Designing a minibinder against GldH

A glutamine flanked by a tyrosine and a phenylalanine marks one loop of GldH, a gliding motility lipoprotein from Flavobacterium. That loop and its neighbours formed the site for a helical minibinder of 74 residues. All structures and binding outcomes here came from computational prediction, with nothing measured in an assay.

Target sequence: MKTIRVMAVLMLVVLSSCEQNQVYRKFEKNFKENRWQKTDVRTYEFEIVQGATQYNMDVHFAHVFGYQFPSVPLTVTIENPDKTTTIKKINLEVLDKEGKDNGDCAGDICDLYATVFEDASLPVGKYKVSVSQDFEGEYLPNILGFGIEVYANLD

Starting binder sequence: SEEERAYRRAILRKRVEWFAEYLEDTGGRDPDRIIKLYFPGDEDLQRRFAEIVKELAGDYAAIRERMLRVVDAL

Predicted structure:
């Protein structure tokens, strides 16, 4: 009885430790007809409460398997706590040059993670992030979900 | 090999279906650019599809059907 309870507590602690460096994660699967419209600017807000560590931001792009577009251009706009703006233009490399998916695919769904920034010193305060797609068509088709992740280094 | 050709045809069929839907949804604007986006790296196929879209402009079901016949013959 006591041994089982101790092991259960240890399991809970281990699971909690796996998420201790995560500042923010949001992932949305609400793209109507699996289309990302040019006017659909995705927004996120997070807060940095400790100034003594470095942070990383990734985007998470979920798409159909066998995606026809080798790359997808994005604009990531970050409003810092001092109201200055950092603009990151990233090109998601969805397929390699041989046409294979760079993401992690399970059946008809692929999940791609791409770096926005890494090892960044972020001032304490609130951040606003906007992401828009710069695909050269009228909308980006076959998107299943999108989001961002912000996490700290475990220095 | 026949396995490689069958795989290529399966992928291209999916892209034709997605392209035809996109073309209908957008009213067929700038088809040559959209063809290059949907069928990257295959200039011969792009040219053949551009001719089909031009010939059958506005008849998206016929465009889809004709393009699928091209794919099926690969």
């Amino acid at each position: 009885m006591k041994t089982i309870r101790v092991m259960a507590v240890l399991m809970l602690v281990v699971l909690s430790s796996c998420e201790q460096n995560q500042v923010y994660r949001k992932f949305e699967k609400n793209f109507k007809e699996n289309r990302w419209q040019k006017t659909d600017v995705r927004t996120y807000e997070f807060e940095i409460v400790q100034g003594a560590t470095q942070y990383n931001m990734d985007v998470h792009f979920a798409h159909v398997f066998g995606y026809q577009f080798p790359s997808v251009p994005l604009t990531v706009t970050i409003e810092n706590p001092d109201k200055t703006t950092t603009i990151k233009k990233i090109n998601l490399e969805v397929l390699d040059k041989e046409g294979k998916d760079n993401g992690d695919c399970a059946g008809d769904i692929c999940d791609l993670y791409a770096t926005v920034f890494e090892d960044a010193s972020l001032p304490v305060g609130k951040y606003k992030v906007s992401v828009s797609q710069d695909f050269e068509g009228e909308y980006l088709p076959n998107i299943l979900g999108f989001g961002i992740e912000v996490y700290a280094n475990l220095d | 090999s026949e396995e490689e050709r069958a795989y290529r045809r399966a992928i291209l069929r999916k892209r034709v279906e997605w392209f035809a839907e996109y073309l209908e949804d957008t009213g067929g604007r700038d088809p040559d650019r959209i063809i290059k986006l949907y069928f990257p790296g295959d200039e011969d196929l792009q040219r053949r599809f551009a001719e089909i879209v031009k010939e059958l402009a506005g008849d998206y079901a016929a465009i889809r059907e004709r393009m699928l016949r091209v794919v099926d013959a690969l």

Each variant was made from the running best, initially this starting binder, and compared with it.

Variant 1. R29A removed a binder loop arginine that formed a salt bridge with target E138, while L37I altered a helix 2 leucine lying against target F69, F135 and E136. The modelled interaction got weaker, and the binder could not be placed reliably. Either the lost charge or the branching of isoleucine near the backbone could have been responsible.

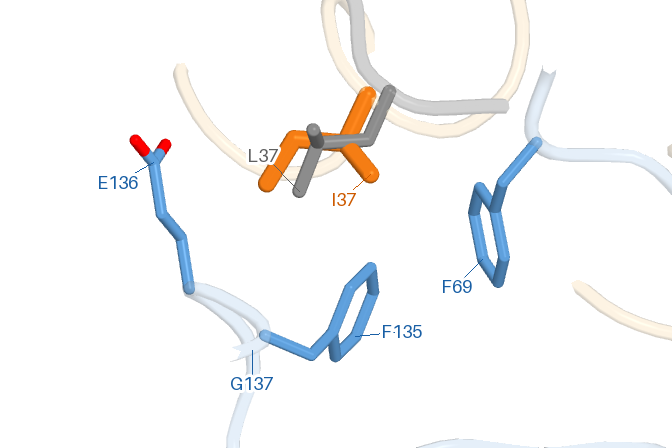
L37I beside target F69, F135 and E136, with the old side chain gray, the new one orange and target residues blue. Here and below, any dashes link polar atoms that lie close in one sampled model; the text follows the consensus of the predictions, so the two can differ.

Variant 2. T26G stripped the side chain from a helix 1 threonine that rested against target E138. The result was a weaker modelled interaction, with an uncertain binding position. Glycine offers little to pack with and may also have loosened the helix.

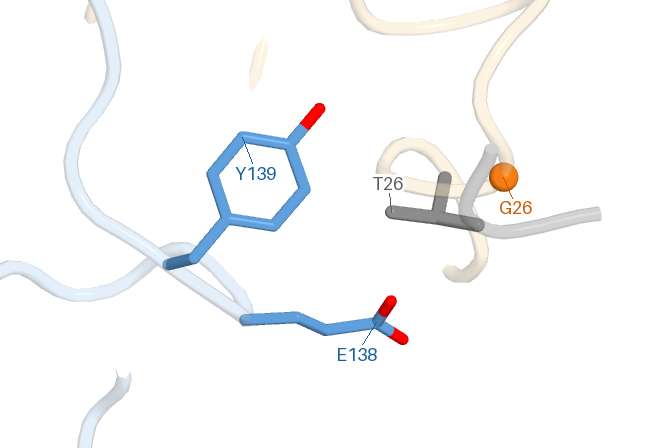
T26G near target E138 and Y139.

Variant 3. In helix 2, R33K replaced an arginine that lay along target E136 and paired with its charge. The modelled interaction got stronger, and this became the running best. Lysine hydrogen-bonded to the E136 backbone instead, suggesting that its slimmer tip suited the edge of this loop.

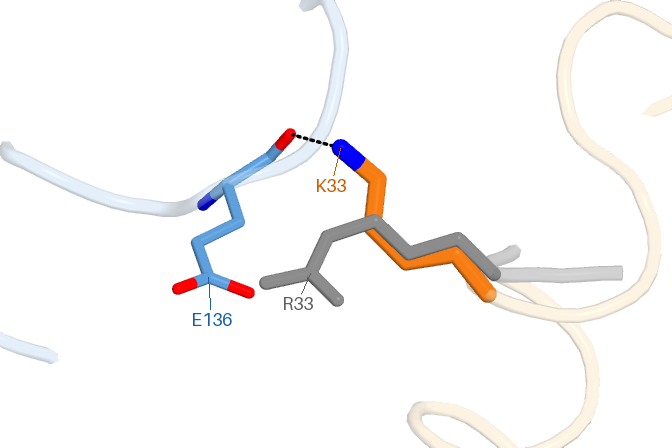
R33K beside target E136.

Variant 4. T26V exchanged the hydroxyl of the threonine touching target E138 for a methyl group. This strengthened the modelled interaction and was carried forward. Valine kept the contact, and binder Y22 gained a hydrogen bond to the target Y139 backbone, although binder K33 lost its bond to E136. A nonpolar group probably sat better against the carbon portion of E138.

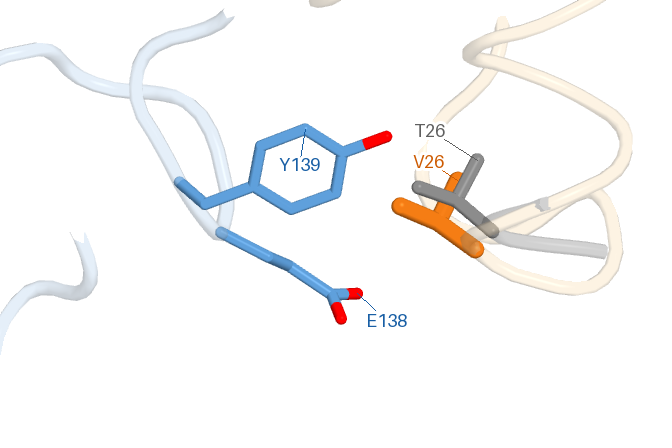
T26V near target E138 and Y139.

Variant 5. R15F and W18S changed two helix 1 residues: the arginine touched target Q68, and the tryptophan spread across V64, G66, Q68 and N142. The modelled interaction became much weaker, leaving no dependable placement. Serine could hardly cover the same surface as tryptophan, a plausible cause, though R15F may have contributed.

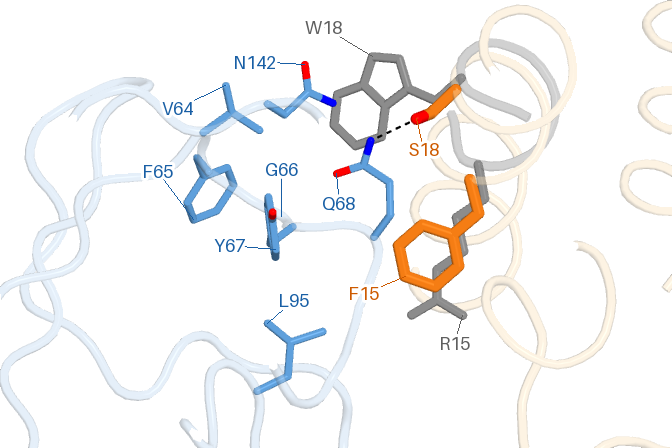
W18S and R15F near target V64, G66, Q68 and N142.

Variant 6. Y22R replaced a helix 1 tyrosine that lay against target Y139 and P141 and hydrogen-bonded to the backbone of E138 and Y139. A large weakening of the modelled interaction followed, and the binder's position was unresolved. Flexible, charged arginine presumably could not reproduce a flat ring holding a hydroxyl in place.

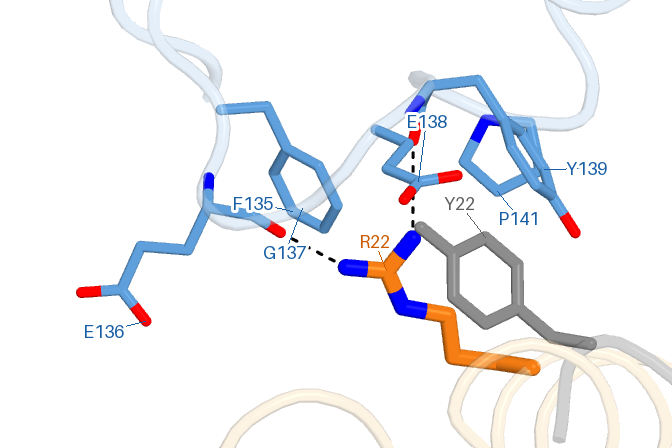
Y22R among target E138, Y139 and P141.

Variant 7. K14R changed a helix 1 lysine that only grazed target F65 and G66, and P40H changed a loop proline resting on target P70. Together they made the modelled interaction stronger and entered the running best. R14 hydrogen-bonded to the F65 backbone and H40 stayed against P70, while binder L37 lost contact with E136. Arginine's longer reach may have helped, but neither mutation was tested alone.

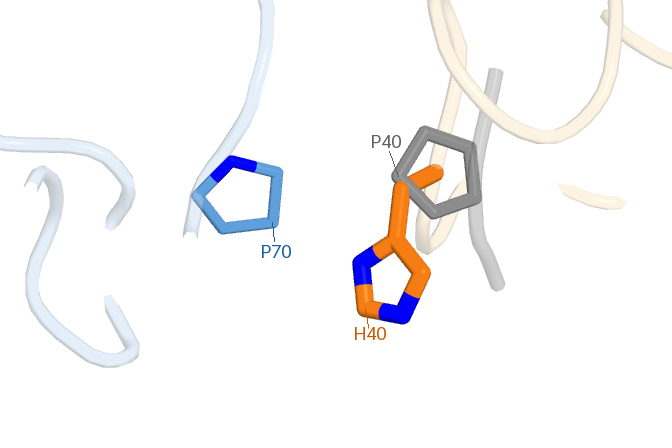
P40H beside target P70.

Variant 8. Y38S shortened a helix 2 tyrosine that nestled against target Q68 and F69. The modelled interaction was far weaker. Serine scarcely reached either residue, so the ring had probably supplied important packing.

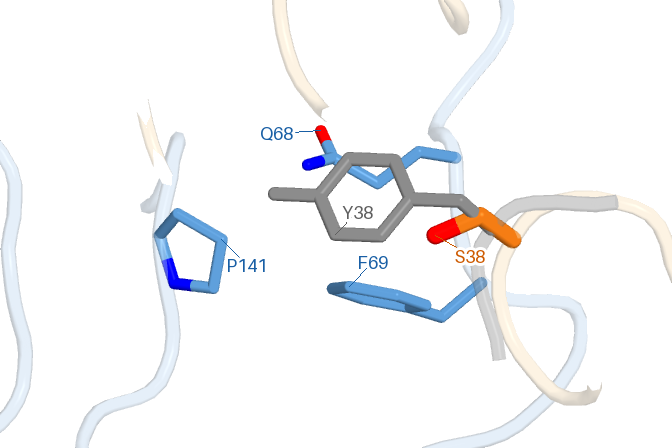
Y38S near target Q68 and F69.

Variant 9. D25Q neutralized a helix 1 aspartate that formed a salt bridge with target R35 and both touched and hydrogen-bonded to Y139. The modelled interaction was essentially unchanged, and the running best kept D25. Glutamine hydrogen-bonded to R35 and lay against both residues, apparently compensating for the lost charge.

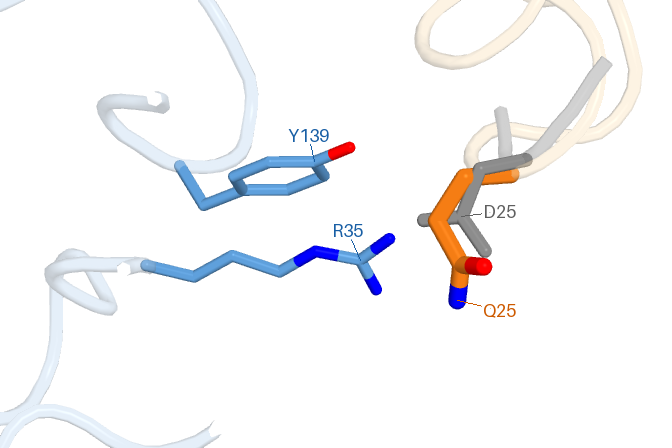
D25Q beside target R35 and Y139.

Variant 10. A10F in helix 1 and L56A in helix 3 altered residues with no consistent target contact. The modelled interaction got stronger, and both were kept. Neither new residue settled against the target, though binder K33 regained its hydrogen bond to the E136 backbone. The contacts offered no clear explanation.

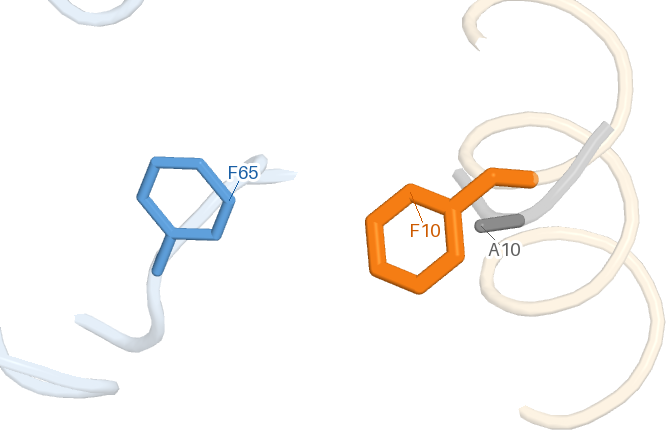
A10F with target F65 nearby.

Variant 11. R29K substituted lysine for the loop arginine paired with target E138. This left the modelled interaction weaker, although lysine retained the salt bridge and also rested against E138. Arginine's broader charged group may have held the carboxylate in a better geometry.

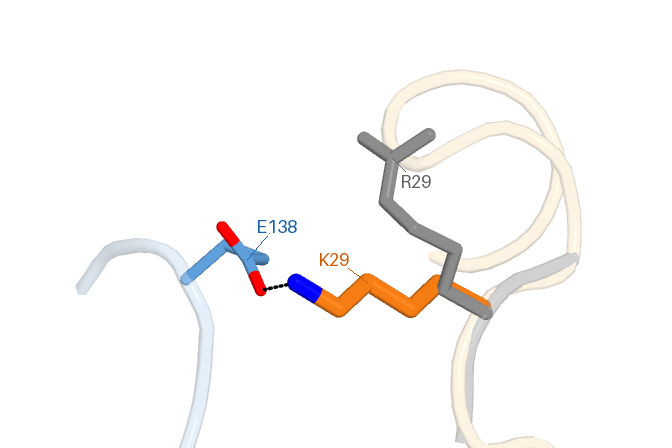
R29K beside target E138.

Variant 12. E3A removed a glutamate near the start of helix 1 that had no lasting contact with the target. The modelled interaction held level, and the mutation was not kept. Alanine made no steady contact either, as expected for a position outside the interface.

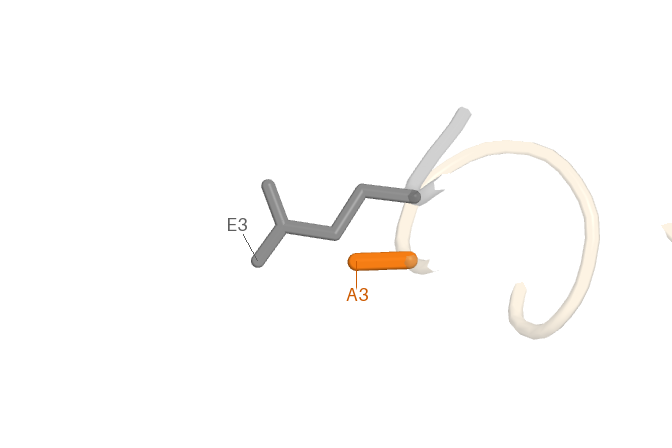
E3A, with no target residue close enough to be drawn.

Variant 13. R15Y replaced the helix 1 arginine touching target Q68, and L37H the helix 2 leucine against target F69 and F135. Little changed in the modelled interaction, so the running best stood. Y15 touched Y67 and Q68 and hydrogen-bonded to the Y67 backbone; H37 kept leucine's partners and added a hydrogen bond to E136. The extra bonds brought no net benefit, perhaps because burying polar groups has a cost, or because the mutations offset each other.

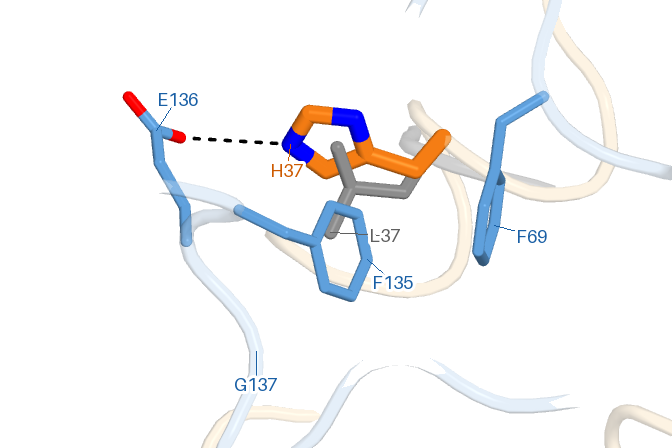
L37H among target F69, F135 and E136.

Variant 14. V26T and K33R restored two starting residues, replacing the valine against target E138 and the lysine that touched E136 and bonded to its backbone. The modelled interaction weakened. T26 still touched E138 and R33 recovered its salt bridge with E136. Binder Y7 also met target F65, and binder E21 paired with target R35. These additions evidently did not make up for the reversions, in keeping with variants 3 and 4.

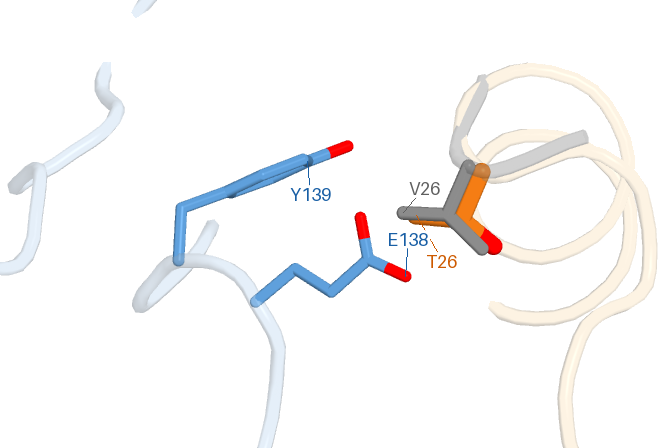
V26T near target E138 and Y139.

Variant 15. R14E reversed the charge of a helix 1 arginine that bonded to the target F65 backbone and by now also formed a salt bridge with D108. Y38F removed the hydroxyl from the helix 2 tyrosine against target Q68 and F69. The modelled interaction got much weaker. E14 had no stable partner, and F38 touched only F69. Binder R15 lost Q68, L37 lost F69 and K33 lost its backbone bond, although E21 paired with target R35. Repulsion from D108 was a likely factor, but could not be separated from the missing hydroxyl.

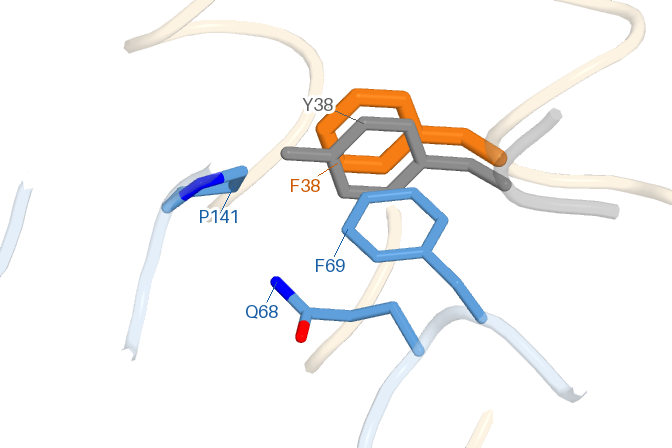
Y38F near target Q68 and F69.

Variant 16. R14F replaced the same arginine, bound to target F65 and D108, while W18L shrank the helix 1 tryptophan covering target V64 and Q68. The modelled interaction weakened sharply. F14 merely brushed G66 and L18 reached only Q68; binder R15 lost Q68 and K33 lost its backbone bond. The loss of polar bonds and the smaller packing surface could each have mattered.

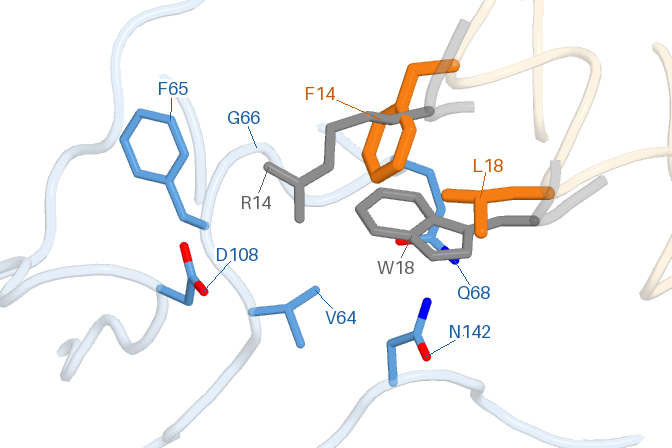
W18L and R14F near target V64, F65, Q68 and D108.

Variant 17. In helix 2, K33E reversed the charge of the lysine bonded to the target E136 backbone, and L37I changed the leucine against target F69 and F135. A far weaker modelled interaction resulted, with no trustworthy arrangement of the complex. Glutamate may have been repelled by E136, but L37I, also present in variant 1, remained a suspect.

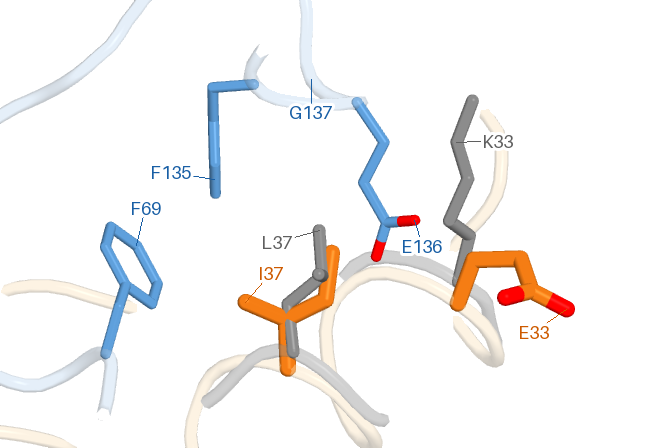
L37I and K33E near target F69, F135 and E136.

The overall best was variant 10, carrying A10F, K14R, T26V, R33K, P40H and L56A. Its modelled interaction was far stronger than that of the starting binder, and its interface was predicted with confidence.

Final binder sequence: SEEERAYRRFILRRRVEWFAEYLEDVGGRDPDKIIKLYFHGDEDLQRRFAEIVKEAAGDYAAIRERMLRVVDAL

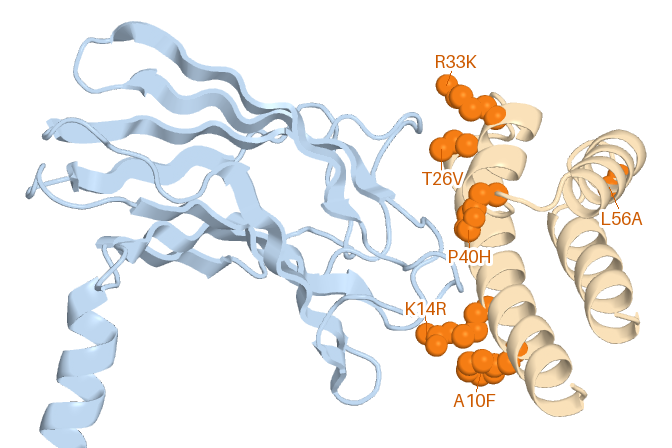
The final complex, with the target pale blue, the binder pale orange and side chains that differ from the start as orange spheres.

The predictions favored large aromatic side chains at the centre of the interface. The clearest cases were binder Y22, against target Y139 and P141 with hydrogen bonds to the loop backbone, and binder Y38, against target Q68 and F69. Binder W18 over target V64 and Q68 also appeared important, although it was only changed alongside other residues.

Around these rings, the predictions favored positive residues facing the target's acidic ones: R14 near D108 and the F65 backbone, R29 at E138, and K33 at the E136 backbone. Arginine and lysine were not interchangeable, with arginine preferred at binder position 29 and lysine at 33. Position 26 did best with a small nonpolar valine against target E138, and binder H40 sat against target P70 and bonded to the Q68 backbone. There was more latitude at binder position 25, which accepted aspartate or glutamine, and at 15 and 37, which tolerated tyrosine and histidine together.

The predictions argued against glycine at binder position 26, arginine at 22 and serine at 38. On the less direct evidence of paired mutations, they also disfavored shrinking W18 or R29, placing phenylalanine at 14 or isoleucine at 37, and introducing negative charge at 14 or 33.